# Substitutions in a minibinder against ribosome-binding factor A

The target was bacterial ribosome-binding factor A: MSRRRWGDPLARDPKRRQARVNDLIRRNLSLILEREYRDQLAAMATVTEVRITGDLRHARVFVAVTAEPERQEQTIRRLKELSPELRSLLGREIILKHVPSLEFILDLSAERARRIEELLQGYDSEAEHDDHND

The starting design was a 64-residue minibinder: MYVVRSEDPERLRRLFKEFLDGRPDDDVAAQPEGGNTSIIIRDLDDEEDDEEVYREFRRFLEQQ

Predicted structure:
């Protein structure tokens, strides 16, 4: 049944559209960065998530950078400088009615989760030694 | 996967942009394939509707 195309705008789900555009952008930006910008970045950058606005005009691009904090910051700064060029290349790789602007944001979520896991395991190890004095 | 091929990839890209510009919504996209000689049609609302959008674009092309 083709109900979504024929005069039923209420059947449209903006969240599904955003999710599909997020995925298209994530995949294509990842390829652009790996193929054309590998040597222009201070460290390895991985696009982990894309969050586009409901009107599809503005996309936040979350990037994990495998490096020390100083290099992480240098890498994000460079991506922000490249944003107009990356937007232009993205428009060549995904034909959209409107190509969104790109805002690059450092993604520390995986690094934060790893630190919490290491902290919890460290507590378990010290608790097993039975040397704690409150 | 729904693909449109062309001997003139720049014209195909331009026609697809014209197709998009004529739509009231931002519900369709495409990606180049095969060295830009073809495009893959995507429905941005539901992957199951890719074929329907493909047929709409094919009809648009027939009017050109």
């Amino acid at each position: 049944m083709s109900r979504r195309r024929w005069g039923d705008p209420l059947a449209r789900d903006p969240k599904r559209r955003q999710a599909r555009v997020n995925d298209l952008i994530r995949r294509n930006l990842s390829l652009i960065l790996e193929r054309e910008y590998r040597d222009q970045l201070a460290a390895m950058a991985t696009v982990t998530e894309v969050r586009i606005t409901g009107d599809l005009r503005h996309a936040r691009v979350f990037v994990a950078v495998t490096a020390e904090p100083e290099r992480q910051e240098q890498t994000i700064r460079r991506l922000k400088e490249l944003s107009p060029e990356l937007r232009s290349l993205l428009g060549r790789e995904i034909i959209l009615k409107h190509v969104p602007s790109l805002e690059f944001i450092l993604d520390l979520s995986a690094e934060r989760a790893r630190r919490i896991e290491e902290l919890l395991q460290g507590y378990d190890s010290e608790a097993e030694h039975d040397d704690h004095n409150d | 996967m729904y693909v449109v091929r062309s001997e003139d990839p720049e014209r195909l890209r331009r026609l697809f942009k014209e197709f998009l510009d004529g739509r009231p919504d931002d519900d369709v996209a495409a990606q180049p394939e095969g060295g830009n000689t073809s495009i893959i049609i995507r429905d941005l609302d539901d992957e199951e509707d890719d074929e329907e959008v493909y047929r709409e674009f094919r009809r648009f092309l027939e009017q050109q």

The site combined an arginine-rich helical surface of the target, running from R16 to N28 and including the hydrophobic V21 and L24, with the segment G91 to H98, where a helix gives way to a loop. All structures and binding outcomes described here were computed, and none was measured. Each candidate was made from, and compared with, the best design so far, termed the reference.

## 1. A30->R

In the binder's second strand, A30 packed against target I95 and shared a backbone hydrogen bond with it. With A30->R, the candidate ranked far lower. No reliable binding mode emerged, perhaps because a long, charged side chain could not fit where the backbones met.

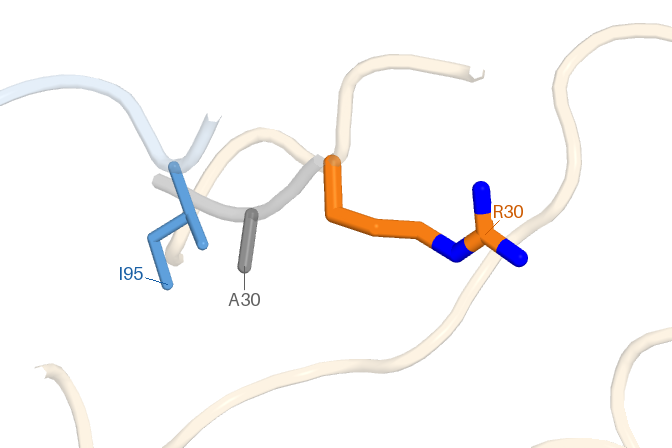
A30->R beside target I95, with the old side chain in gray, the new one in orange and the target in blue. In every panel, a dashed line is a polar contact in that particular model; a bond that most other predictions lack is treated as absent in the text.

## 2. E47->D

Binder E47, in the second helix, formed a salt bridge with target R20. E47->D gave a better predicted binder, which became the reference. Aspartate kept the bridge, and binder D45 gained one with target R12. The shorter side chain may have positioned this acidic stretch more favorably against the arginines.

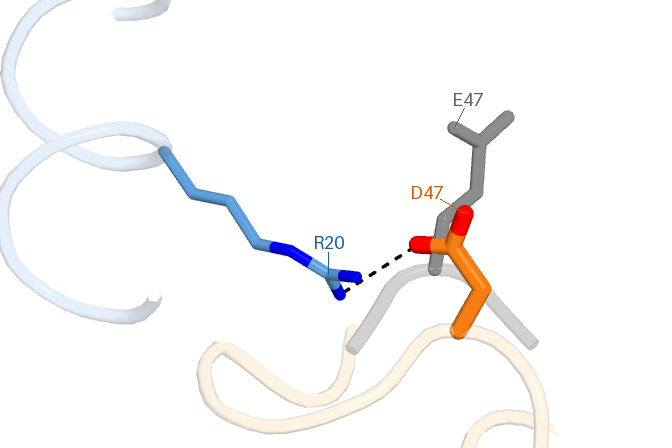
E47->D with target R20.

## 3. L44->M

The binder's loop residue L44 rested on target R17 and V21. After L44->M, the candidate was a much poorer predicted binder and could not be placed with confidence. Methionine is also hydrophobic, so leucine's branched shape probably mattered.

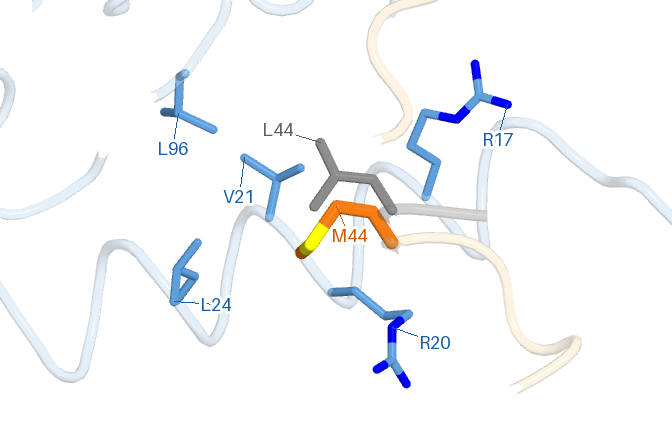
L44->M among target R17, R20, V21, L24 and L96.

## 4. R23->L

R23, in the loop after the binder's first helix, hydrogen-bonded to target K97 through its own backbone. R23->L ranked far lower, leaving the complex uncertain. A backbone contact does not explain a side-chain preference, although leucine might have altered the loop's conformation.

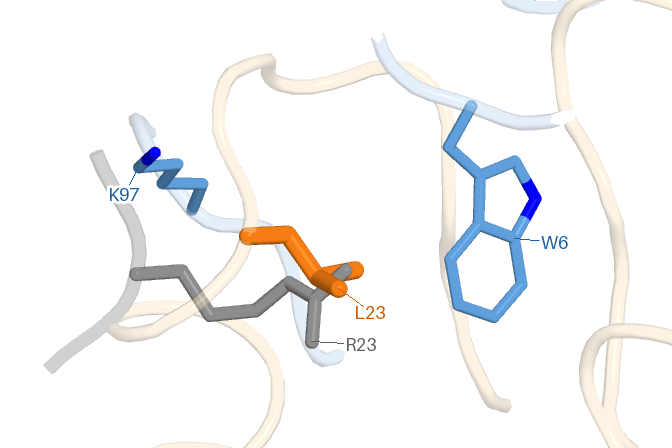
R23->L with target W6 and K97.

## 5. V28->E, L44->A and D45->G

This candidate combined V28->E, L44->A and D45->G. Binder V28, in the second strand, grazed target I95, while L44 lay against target R17 and V21. Binder D45 formed salt bridges with target R12 and R17 and a backbone hydrogen bond to R16. The modelled interface deteriorated sharply, and no dependable pose remained. Lost packing and lost charge pairing were both plausible causes.

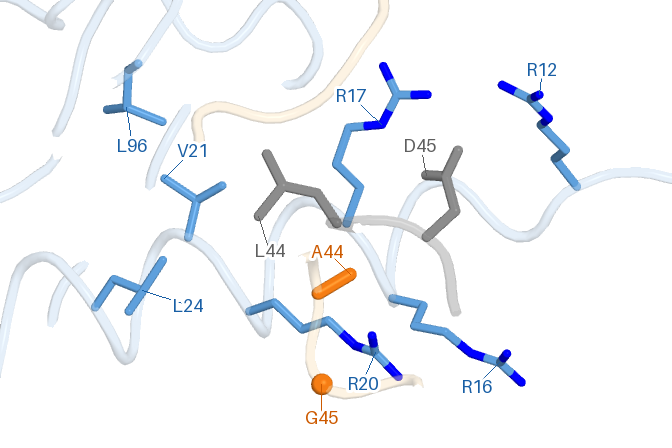
L44->A and D45->G, overlaid on the reference pose, near target R12, R16, R17, R20 and V21.

## 6. Q31->M and L44->M

Q31->M replaced a binder strand residue lying on target L24, and L44->M again replaced the leucine contacting target R17 and V21. The pair ranked far lower. M31 still touched target L24, and M44 met target R20, V21 and L24. However, binder D25 and D26 lost their bonds to target R17, D26 lost another to target H98, and binder R42 approached the like-charged target R20. Polar contacts thus appeared to suffer, and the earlier result with L44->M alone suggested that it could account for the decline.

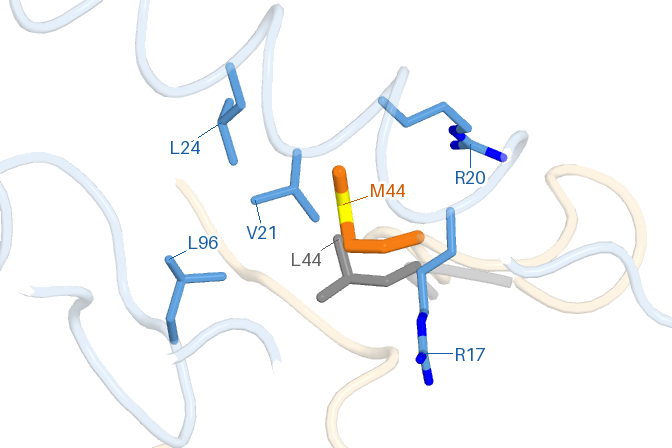
L44->M with target R17, R20, V21, L24 and L96.

## 7. D21->W, R23->Q and D46->T

Binder D21, in the first helix, brushed target K97, to which the backbone of binder R23 was bonded, and binder loop residue D46 paired with target R16. Together, D21->W, R23->Q and D46->T made a much poorer predicted binder with no trustworthy placement. Removing acids beside a basic surface may have contributed, but the individual effects could not be separated.

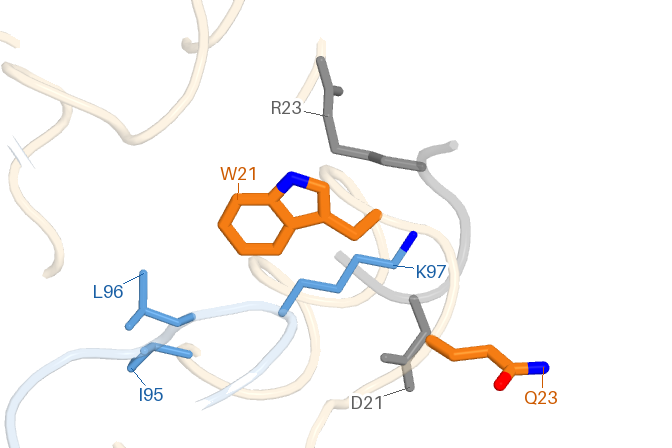
D21->W and R23->Q, superimposed on the reference pose, beside target I95, L96 and K97.

## 8. R13->K and D46->H

R13, in the binder's first helix, hydrogen-bonded to the backbone of target G91 and R92 and packed on R92 and I95. Binder D46 was salt-bridged to target R16. With R13->K and D46->H, the modelled interface deteriorated greatly. K13 retained only the packing on target I95, H46 merely skimmed target R20, and binder D26 lost its hydrogen bond to target H98. Lysine lacks arginine's broad hydrogen-bonding group and histidine lacks aspartate's negative charge, so either change could have been responsible.

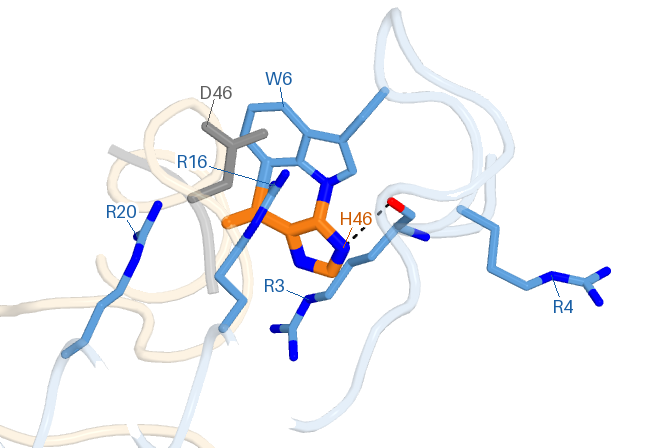
D46->H with target R3, R4, W6, R16 and R20.

## 9. D25->E

Binder loop residue D25 made salt bridges with target R12 and R17. D25->E left the ranking essentially unchanged and was not adopted. Glutamate kept only the bridge to target R17, from which binder L44 lost its packing. Retaining an acid near that arginine was apparently sufficient.

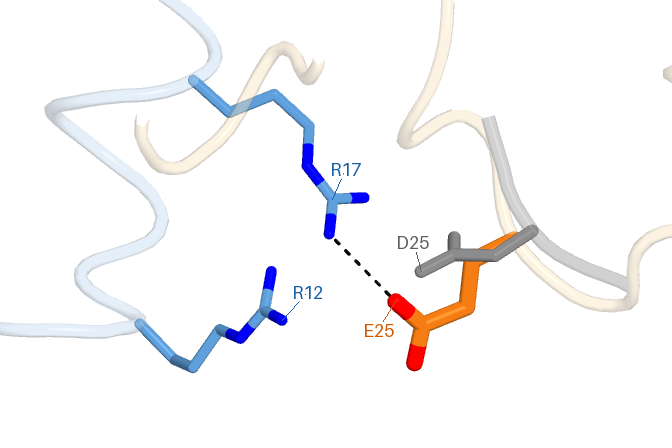
D25->E with target R12 and R17.

## 10. L20->R

From the binder's first helix, L20 packed against target I95, L96 and K97. The L20->R candidate ranked far lower and had no credible docked arrangement. Arginine presumably brought charge into a hydrophobic contact, next to an already positive lysine.

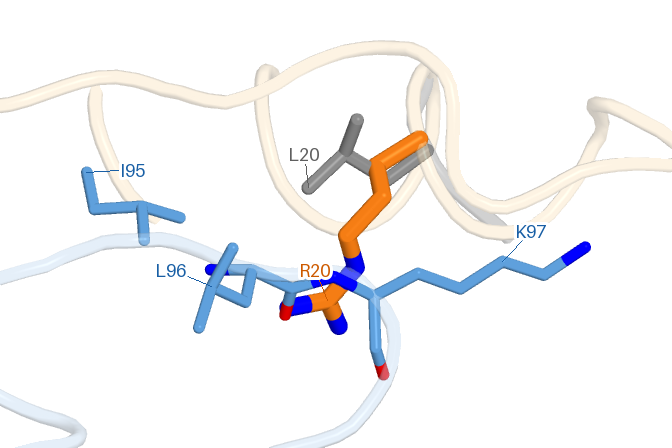
L20->R, laid onto the reference pose, beside target I95, L96 and K97.

## 11. Q31->E and P32->V

In the binder's second strand, Q31 touched target L24 and P32 touched target E93. The modelled interface improved with Q31->E and P32->V, and both were carried forward. E31 kept the packing while adding a salt bridge to target R27 and a hydrogen bond to N28. V32 packed on target E93 and I95 and made a backbone hydrogen bond with E93. Elsewhere, binder K17 gained packing on target K97, while binder D26 and L44 lost contact with target H98 and R17, respectively. The benefit could have come from the new charge pair, from the backbone NH that proline lacks, or from both.

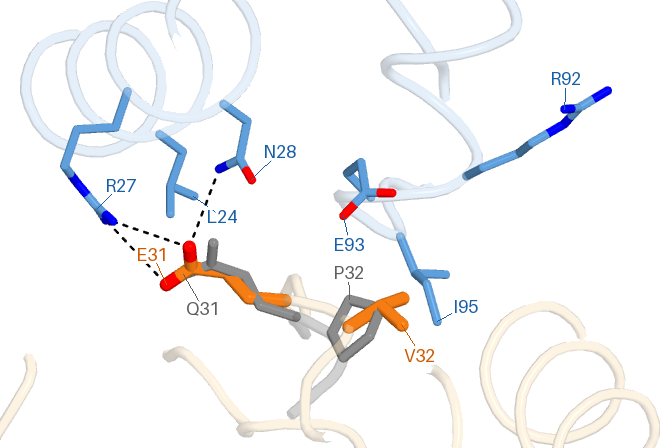
Q31->E and P32->V with target L24, R27, N28, E93 and I95.

## 12. G34->D

G34 lay in a binder loop without persistent target contact. G34->D ranked about level with the reference, which was retained. Aspartate likewise found no partner, and binder D45 lost packing on target R12. The added charge was probably too remote to help.

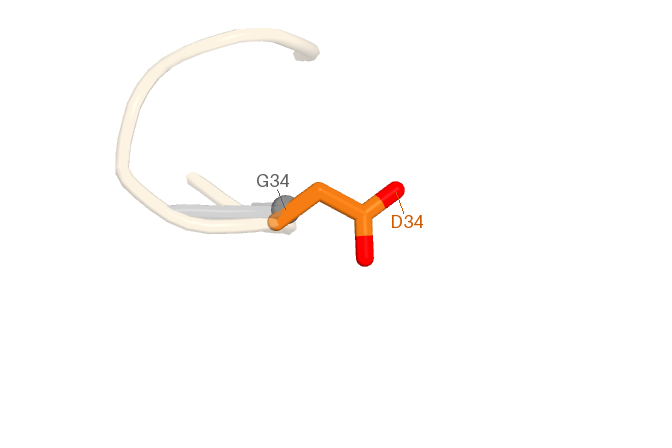
G34->D, with no target residue near enough to be drawn.

## 13. L44->N and D49->F

Binder L44 now packed on target V21, while D49, in the binder's second helix, made marginal contact with target R12. Introducing L44->N and D49->F produced a much poorer predicted binder, whose position was unresolved. A polar amide would suit the valine poorly, consistent with earlier results at position 44, though D49->F may also have contributed.

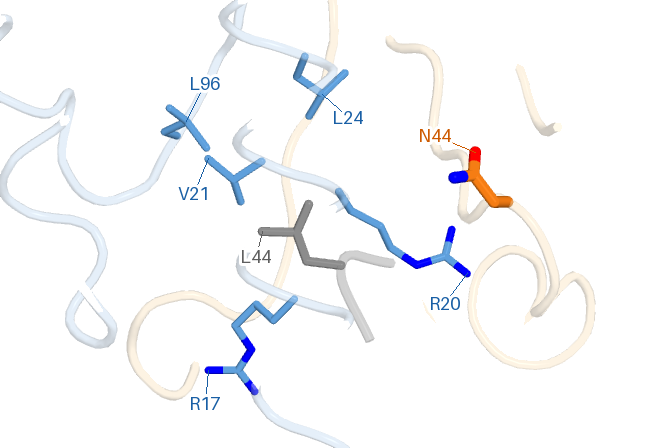
L44->N, overlaid on the reference pose, among target R17, R20, V21, L24 and L96.

## 14. P24->L, D25->E and D26->F

P24->L, D25->E and D26->F altered consecutive binder loop residues. P24 lightly touched target K97, and D25 paired with target R17. D26 formed a salt bridge with target R57, packed on K97 and bonded through its backbone to R17. The candidate ranked far lower, without a convincing pose. Since D25->E alone had been tolerated, losing proline's rigidity or the charge of D26 was the likelier cause.

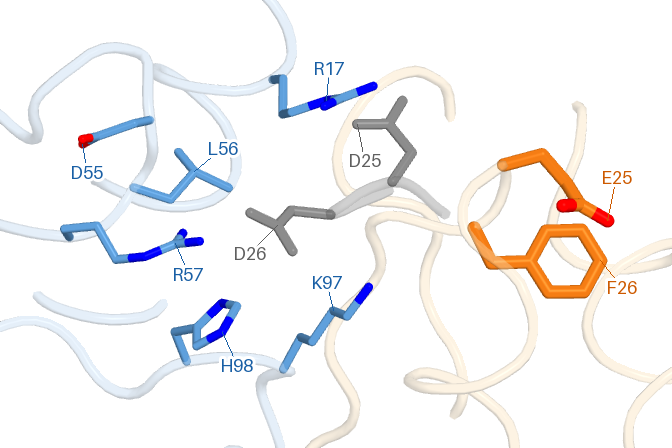
D25->E and D26->F, superimposed on the reference pose, near target R17, L56, R57 and K97.

## 15. D26->E and A29->K

Binder D26 contacted target R17, R57 and K97, and binder strand residue A29 lay at the fringe of target L24, I95 and L96. Under D26->E and A29->K, the modelled interface deteriorated severely, and no pose was well supported. Glutamate may have been too long for the loop, or lysine poorly suited to those hydrophobic neighbors.

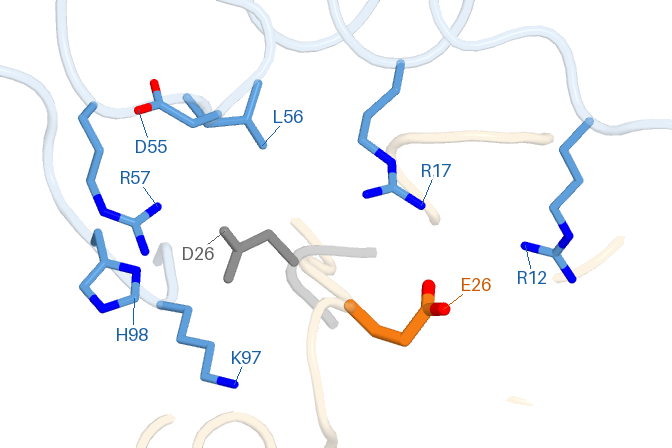
D26->E, laid onto the reference pose, near target R17, L56, R57 and K97.

## 16. K17->Q, D43->S and V53->A

K17, in the binder's first helix, packed on target K97 and hydrogen-bonded to its backbone. Binder D43, in the third strand, grazed target R20, and V53, in the second helix, had no lasting target contact. K17->Q, D43->S and V53->A yielded a better predicted binder, and all were kept. Q17 bonded to the backbone of target L96 and K97, the backbone of S43 bonded to target R20, and binder L44 regained packing on target R17. A53 made no stable contact. Removing a positive charge beside target K97 may have helped, but no substitution was tested alone.

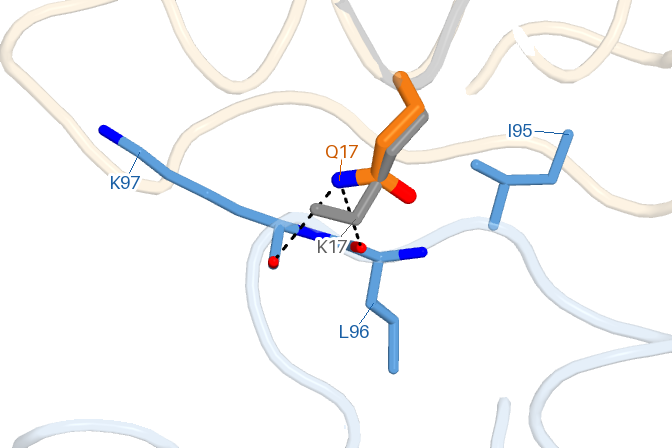
K17->Q with target I95, L96 and K97.

## The final design and the target's preferences

The best design carried K17->Q, Q31->E, P32->V, D43->S, E47->D and V53->A, and ranked far above the start, with a confidently predicted interface: MYVVRSEDPERLRRLFQEFLDGRPDDDVAAEVEGGNTSIIIRSLDDDEDDEEAYREFRRFLEQQ

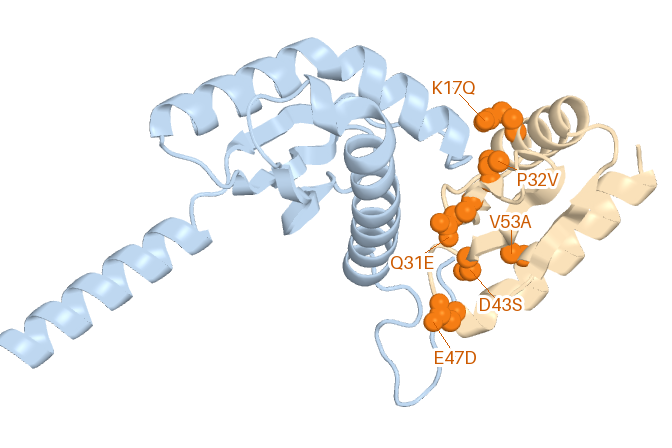
The final complex, with the target in pale blue, the binder in pale orange and side chains differing from the start as orange spheres.

Along target G91 to K97, the predictions favored hydrophobic packing combined with hydrogen bonds to the backbone. Binder F16, L20, the small A30 and V32 covered target I95, while binder R13, Q17, A30 and V32 engaged the target's main chain. Binder R23 was best left unchanged.

On the target's helical surface, the predictions favored leucine at binder position 44, against target V21, and acids facing the arginines: binder D25, D26 and D45 near target R17, D46 at R16, D47 at R20 and E31 at R27. Aspartate was preferred at position 47, whereas either acid served at 25. The models argued against arginine at binder positions 20 and 30, against replacing L44 even with methionine and, less directly because other substitutions accompanied them, against changes to R13, D26, D45 or D46.